Mutating a nanobody against S-adenosylmethionine decarboxylase

The target is S-adenosylmethionine decarboxylase, an enzyme of polyamine synthesis.

Target sequence, possibly a single domain: MMNNWRELAADIIRQRLIVEGTLHSPFTAEQMTKYCSEITKVLNMTSVTAPVCNYDGDYGWCAYMHWKESGMHIYAWDERTPSFFSVDIYTCKYFEPSDAVEYTKNFFGEQLINIVWKE

Starting nanobody: EVQLVESGGGLVQPGGSLRLSCAASGFTIDDSTHIHWVRRAPGKGEELVARLNLFIGRTYYADSVKGRFTISADISKNTAYLQMNSLRVEDTAVYYCARERSGGAARSRLELLAHWGQGTLVTVSS

Structure prediction before any mutation:
């Protein structure tokens, strides 16, 4: 498939970061709420609402965080062995990707098996 | 209203030390605050010298100052600091502190910065 990407609005900032990993134990609802609150501070974003956390019944917890600068969503696949998570960040305000990645590593600590990221 | 006031500059010999202060008013330095020190040498543009992300304790230093300068903050005093050791003639500049602005588009770290202080002059000379 050909890549048809071109800038339709080059003056609008759209910074993206995907952080994914595998865990020894599930990414819980309590952890998701804490992660959303803390990463907001790590990236110096402004919350519009409290984090919205839901359980998908089939797979695991998910969360959405709405910032004035755009936001973030998280999906967890807790039925897998090992458990898997994906964090997707999209903003109109510059942030240091390494701040988000290093925060995520430290947040999980010994719970983390592997971590990867893509800008 | 929102202000950052730098102090602690002066004349110092090469090899000497200075500690710069950045007192904040009109807002509170907290764990979500990102503090920057920027310098402007005569005839040169702005150079990011140091950055502190208080929440995760991460620091950044320009290669030219690594190992000699240390950024820190004391939340209880609403003040940030730049400890400058082993000063060199090329460190002569006006030093500014700045914080990252809330909201709005920004494409780079320098574009993020708002509420610059008036600066404090550091002169390193024999």
């Amino acid at each position: 498939m050909m890549n048809n990407w071109r800038e339709l609005a080059a003056d609008i900032i759209r910074q993206r970061l995907i952080v994914e990993g595998t865990l020894h134990s599930p990414f819980t609802a309590e952890q998701m709420t804490k992660y959303c609150s803390e990463i907001t501070k790590v990236l110096n974003m402004t919350s519009v609402t409290a984090p919205v956390c839901n359980y998908d019944g089939d797979y695991g917890w998910c969360a959405y965080m709405h910032w004035k600068e755009s936001g973030m969503h998280i999906y967890a696949w807790d039925e897998r062995t090992p458990s898997f998570f994906s964090v997707d960040i999209y903003t109109c305000k510059y942030f240091e990707p390494s701040d988000a990645v290093e925060y995520t590593k430290n947040f999980f600590g010994e719970q983390l098996i592997n971590i990867v990221w893509k800008e | 209203e929102v202000q950052l006031v730098e102090s602690g500059g002066g004349l110092v010999q090469p090899g000497g030390s200075l500690r710069l202060s950045c007192a904040a008013s009109g807002f509170t330095i907290d764990d979500s605050t990102h503090i920057h020190w920027v310098r402007r040498a005569p005839g040169k543009g702005e150079e990011l010298v140091a950055r502190l992300n208080l929440f995760i304790g991460r620091t950044y230093y320009a290669d030219s100052v690594k190992g000699r300068f240390t950024i820190s903050a004391d939340i209880s005093k609403n003040t940030a600091y730049l400890q400058m050791n082993s000063l060199r003639v090329e460190d002569t500049a006006v030093y500014y502190c700045a914080r990252e602005r809330s909201g709005g588009a920004a494409r780079s770290r320098l574009e993020l910065l708002a509420h610059w202080g008036q600066g404090t002059l550091v002169t390193v000379s024999s």

The target site combines helical residues (E38, K41 to L43, S98, D99, E102, Y103) with loop residues (A10 to I13, N44, T46, K68, E69, C92 to E96). The binder's CDR1 and CDR2 loops mainly meet the helices, while CDR3 meets the target's loops. Numbering is sequential along each chain and follows no antibody scheme. Every structure and binding outcome here is a computed prediction, and none is measured.

The first mutant combines D31G in CDR1 with A105V in CDR3. Binder D31 only grazes target K41, as A105 does target C92. Relative to the starting design, the pair is likely neutral for binding. V105 rests against target C92, but G31 has no steady partner, and packing elsewhere with target K41, Y103 and I13 lapses. Gains and losses may cancel, and neither mutation is kept.

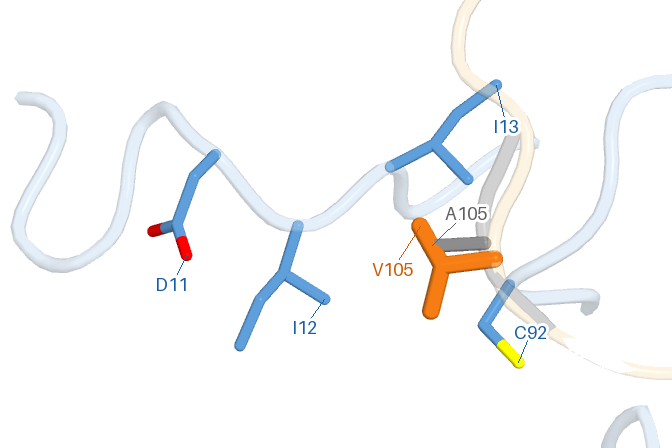
A105V near target D11, I12, I13 and C92, with the old side chain gray, the new one orange and target residues blue. Throughout, dashed lines are the polar contacts of just the one model drawn; the discussion ignores those that don't recur across predictions.

Next come H34T in CDR1 and N53H in CDR2. Both original residues hydrogen-bond to the backbone of target V42; H34 also lies against target L43 and N44, and N53 bonds to target D99. The predicted outcome is no change in affinity, and the pair is set aside. T34 loses steady contact, while H53 keeps the bond to V42 and adds packing there, which may compensate.

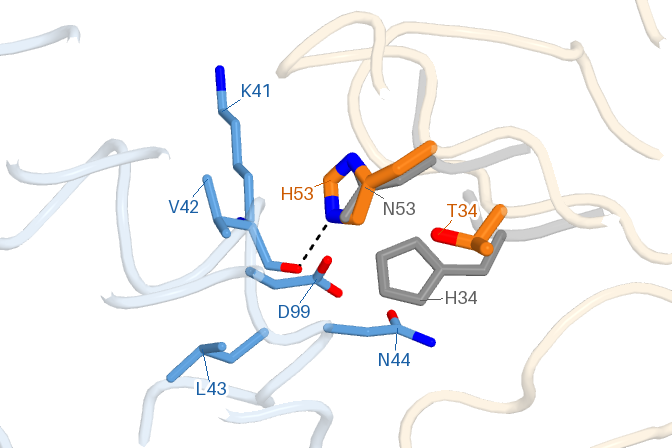
N53H and H34T with target K41 to N44 and D99.

S102G removes a CDR3 side chain that brushes target T46, E69 and K93. The prediction is parity in affinity, so serine stays. Binder G103 loses its backbone bond to target E69, and F55 its contact with target Y103, which suggests that neither is essential.

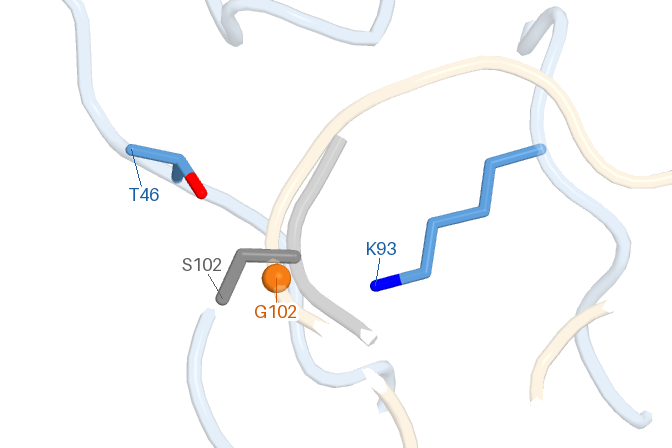
S102G beside target T46 and K93.

D31Y and I56Y go in together. D31 lies at the edge of target K41, while I56 in CDR2 nestles against target V42, D99 and Y103. Modelled binding worsens, and the pair is dropped. The mutant cannot be placed reliably on the target, so no contacts explain the loss. Tyrosine may be too bulky for the space isoleucine fills.

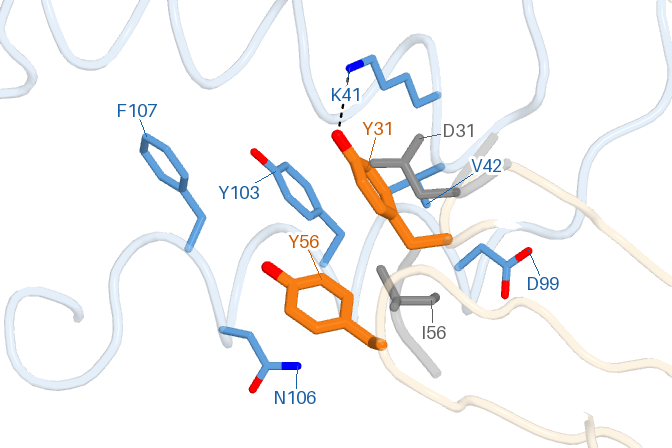
I56Y and D31Y with target residues including K41, V42, D99 and Y103.

F55D is paired with A106L. In CDR2, F55 lies across target E38, K41, V42 and Y103; in CDR3, A106 shares a backbone hydrogen bond with target Y94. This is likely a far poorer binder than the best design so far, and it is discarded. Its binding geometry is uncertain. Trading an aromatic ring for a carboxylate near target E38 could cost packing and add repulsion, though this mutant cannot separate the two mutations.

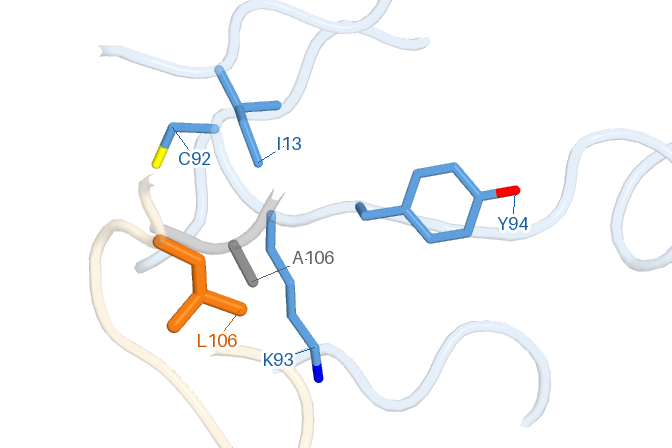
A106L near target I13, C92, K93 and Y94.

G103N and R107H both alter CDR3. The G103 backbone bonds to target E69, and R107 bonds to the backbone of target D11 while leaning on I13. Against the best design so far, the prediction is a tie, and neither is kept. N103 makes only glancing contacts, but H107 retains the bond and spreads over target D11 to I13. Binder S102 gains a backbone bond to target T46 as F55 leaves target Y103, so the trades appear to balance.

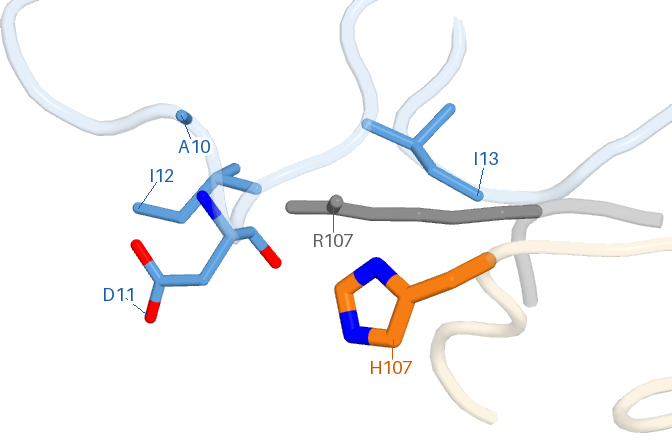
R107H beside target A10 to I13.

R58K in CDR2 comes with A106G. R58 hydrogen-bonds to target S98, forms a salt bridge with D99 and lies against E102; A106 has its backbone bond to target Y94. The pair is likely beneficial for binding, and both are carried forward. K58 keeps the S98 bond and shifts the salt bridge to E102, while G106 preserves the backbone bond. Since binder R51 already pairs with target D99, the charges may be better distributed, but glycine's flexibility could also contribute.

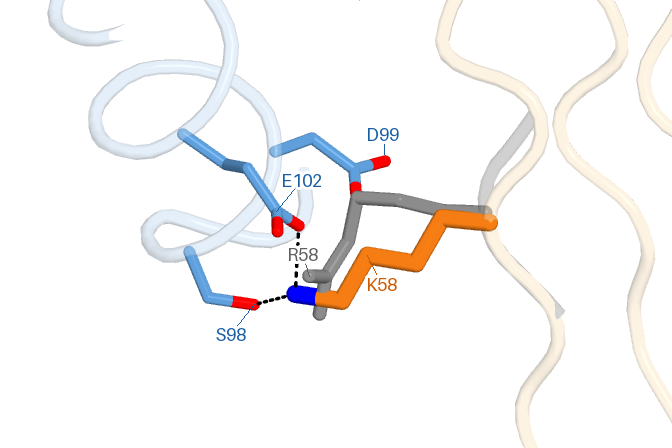
R58K with target S98, D99 and E102.

On this new background, H34A removes the ring that bonds to the backbone of target V42 and contacts L43 and N44. The predicted outcome is a loss of affinity, so histidine stays. A34 has no lasting contact, and the links from binder K58 to target E102 (the salt bridge) and from binder G103 to target E69 disappear. The tolerance of H34T earlier may have depended on its partner N53H, or on threonine itself.

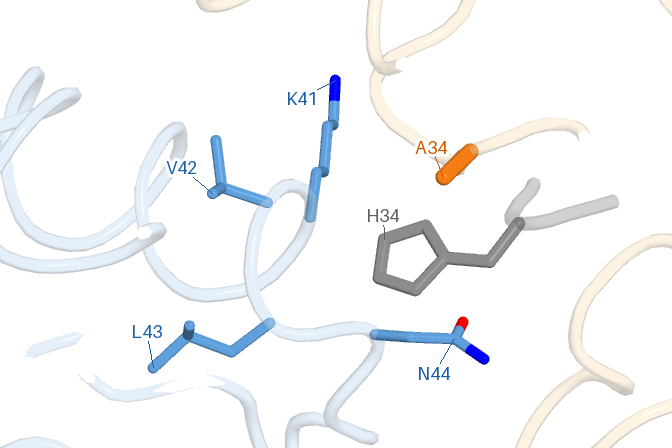
H34A beside target K41 to N44.

G106L places a large side chain on the residue whose backbone pairs with target Y94. Predicted affinity is at parity, and glycine stays. L106 loses that bond and only skims target I13, C92 and Y94, while binder Y60 gains a possibly offsetting contact with target D99. This tolerance points to F55D as the likelier cause of the loss with F55D and A106L, although the backgrounds differ.

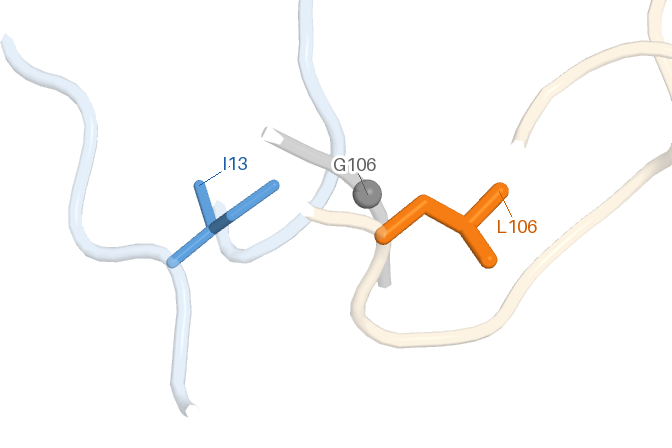
G106L near target I13.

I56Y now accompanies G104Y. I56 sits against target V42, D99 and Y103, and G104 in CDR3 lightly meets target C92 and K93. Computed binding worsens sharply, and both are dropped. There is no trustworthy model of the complex to inspect. Both mutants containing I56Y fare badly, which fits crowding at that position, but neither isolates it.

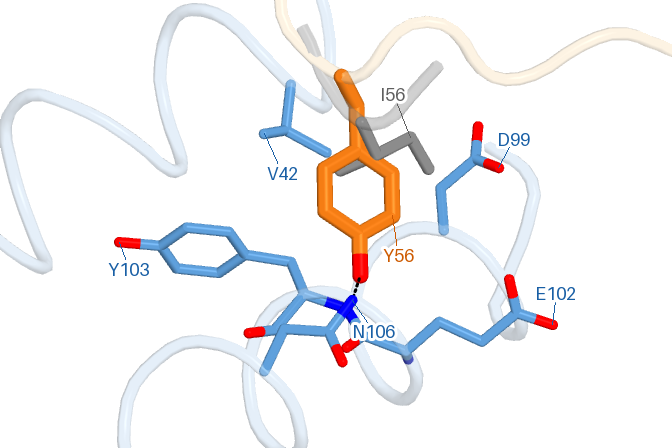
I56Y among target V42, D99, E102, Y103 and N106.

R109Y changes a CDR3 arginine that, in the best design so far, simply rests on target Y94. The mutant is likely a far better binder, and it is carried forward. Y109 lies along target Y94, F95 and E96 and hydrogen-bonds to the E96 backbone; binder Y60 also gains contact with target D99. A rigid ring with a hydroxyl probably suits this partly aromatic loop better than a flexible charged chain does.

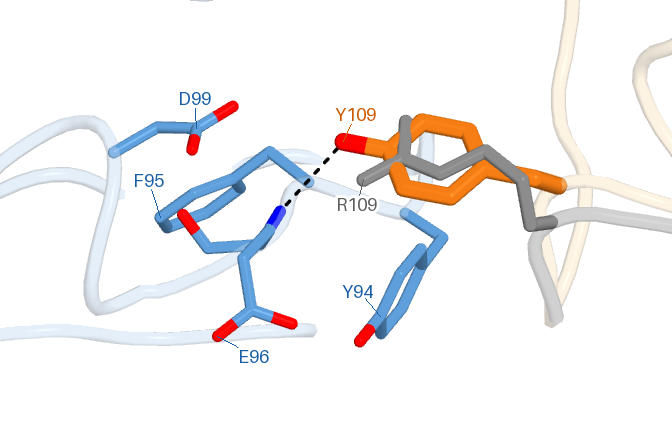
R109Y with target Y94, F95, E96 and D99.

S108N alters the neighboring binder residue, which has only slight contact with target Y94. The computed comparison with the best design so far is a tie, so serine stays. N108 remains just as peripheral, and a new bond from binder S102 to target T46 brings no evident benefit.

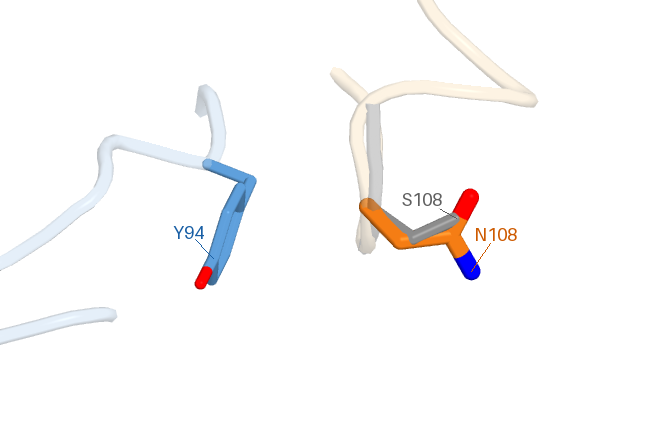
S108N beside target Y94.

E100W replaces a CDR3 glutamate that hydrogen-bonds to target N44 and forms a salt bridge with K93. It is likely to be strongly detrimental to binding, and is rejected. Tryptophan lies against target N44 and Y94 but makes neither polar interaction. Binder G106 loses its bond to Y94, and binder H34 and Y60 lose some packing. The position appears to need charge complementarity, and the bulk may also displace its neighbors.

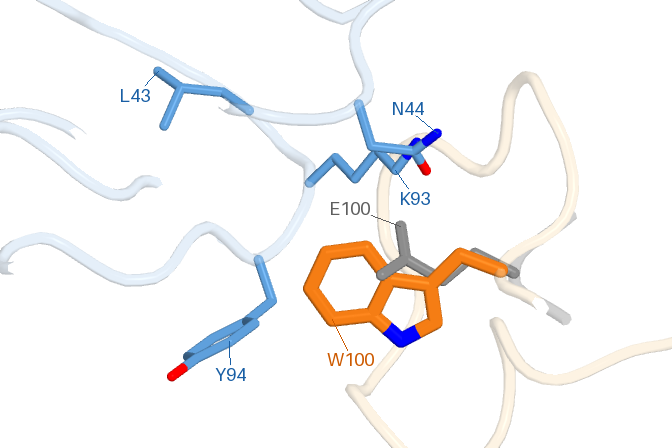
E100W among target L43, N44, K93 and Y94.

S32T in CDR1 is combined with R51G in CDR2. S32 rests against target K41, and R51 forms a salt bridge with target D99. The predicted outcome is a loss of affinity, and neither is kept. Neither new residue holds a steady contact. Binder K58 picks up a salt bridge to D99, apparently too little to make up for the combined losses.

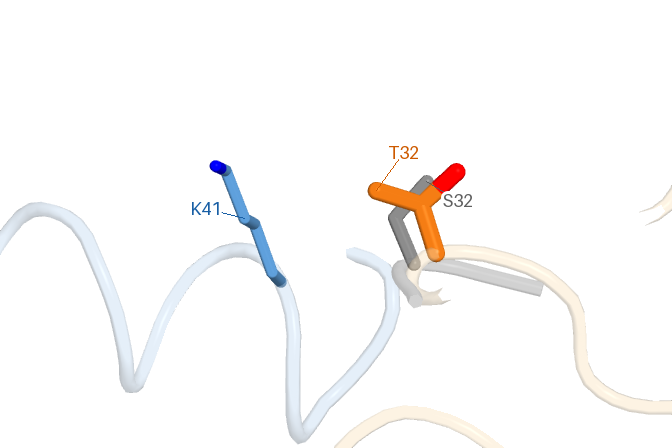
S32T beside target K41.

S102G is tried on the current background, where the serine only brushes target T46. Predicted affinity again shows parity, and serine stays. G102 has no stable contact, supporting the view that this side chain contributes little.

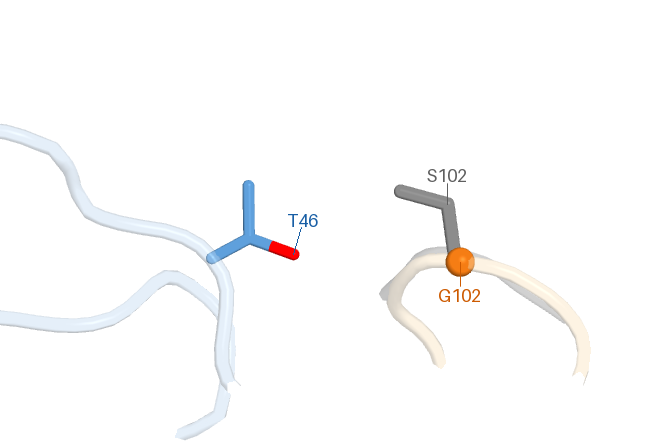
S102G near target T46.

F55I and Y109G change two aromatic residues. F55 covers target E38, K41, V42 and Y103, while Y109 lines target Y94 to E96 and bonds to the E96 backbone. Modelled binding worsens greatly, and the pair is dropped. I55 reaches only K41 and V42, and G109 loses hold of the target. The binder's E100 salt bridge and G106 backbone bond also go, despite some new contacts elsewhere. Lost aromatic packing is a plausible cause, with each mutation's share unknown.

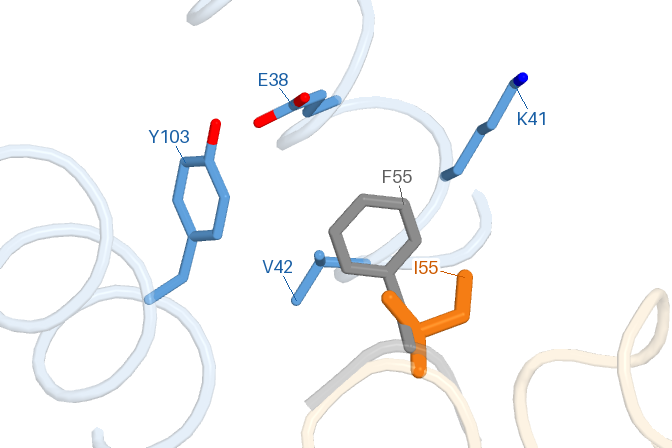
F55I with target E38, K41, V42 and Y103.

S32D is paired with L112V in CDR3. S32 contacts target K41, and L112 lies against target K93 and Y94. Against the best design so far, the predicted advantage goes to the mutant, and both are kept. D32 hydrogen-bonds to target N44, and V112 retains only K93. Binder T33 now rests on target K41 and bonds to its backbone, and E100 adds packing with N44, though F55 leaves target Y103. A richer polar network around CDR1 may explain the gain, but neither mutation is tested alone.

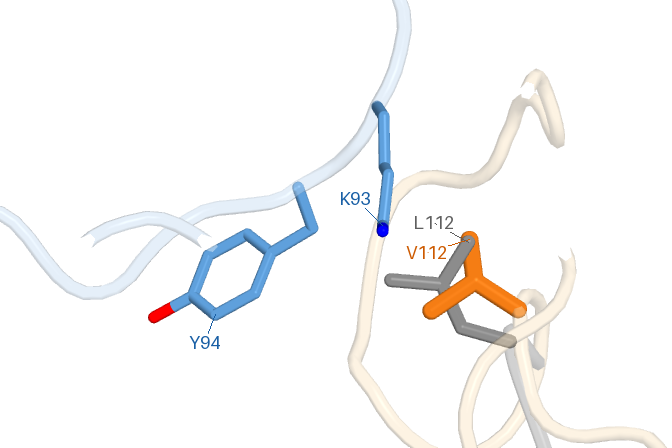
L112V beside target K93 and Y94.

The best design overall carries S32D, R58K, A106G, R109Y and L112V. It is predicted to bind far better than the starting nanobody, and its interface is modelled with confidence.

Final sequence: EVQLVESGGGLVQPGGSLRLSCAASGFTIDDDTHIHWVRRAPGKGEELVARLNLFIGKTYYADSVKGRFTISADISKNTAYLQMNSLRVEDTAVYYCARERSGGAGRSYLEVLAHWGQGTLVTVSS

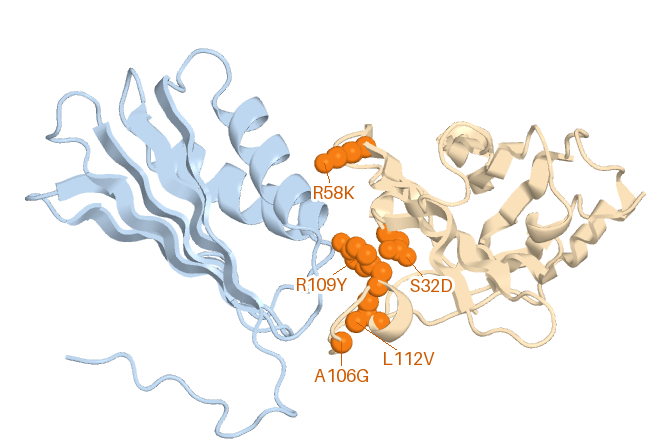
The final complex, with the target pale blue, the binder pale orange and side chains that differ from the start as orange spheres.

Along the target's loops, the predictions favor tyrosine at binder position 109, to cover target Y94 to E96 and bond to the backbone, and glutamate at 100, to engage target N44 and K93. Both have support from single mutations, as does histidine at 34 beside target V42 to N44. At the helices, paired mutations suggest an aromatic ring at binder position 55, a compact hydrophobic side chain at 56, and positive charges at 51 and 58 facing target D99 and E102. Aspartate at 32, glycine at 106 and valine at 112 belong to favored pairs, while the changes tried at binder positions 102, 103, 105, 107 and 108 make little difference.

The predictions argue against bulk in place of the charge at binder position 100 and against alanine at 34. With less certainty about the individual mutations, they also disfavor tyrosine at 56, an acid at 55, and removing the side chains at 51 or 109.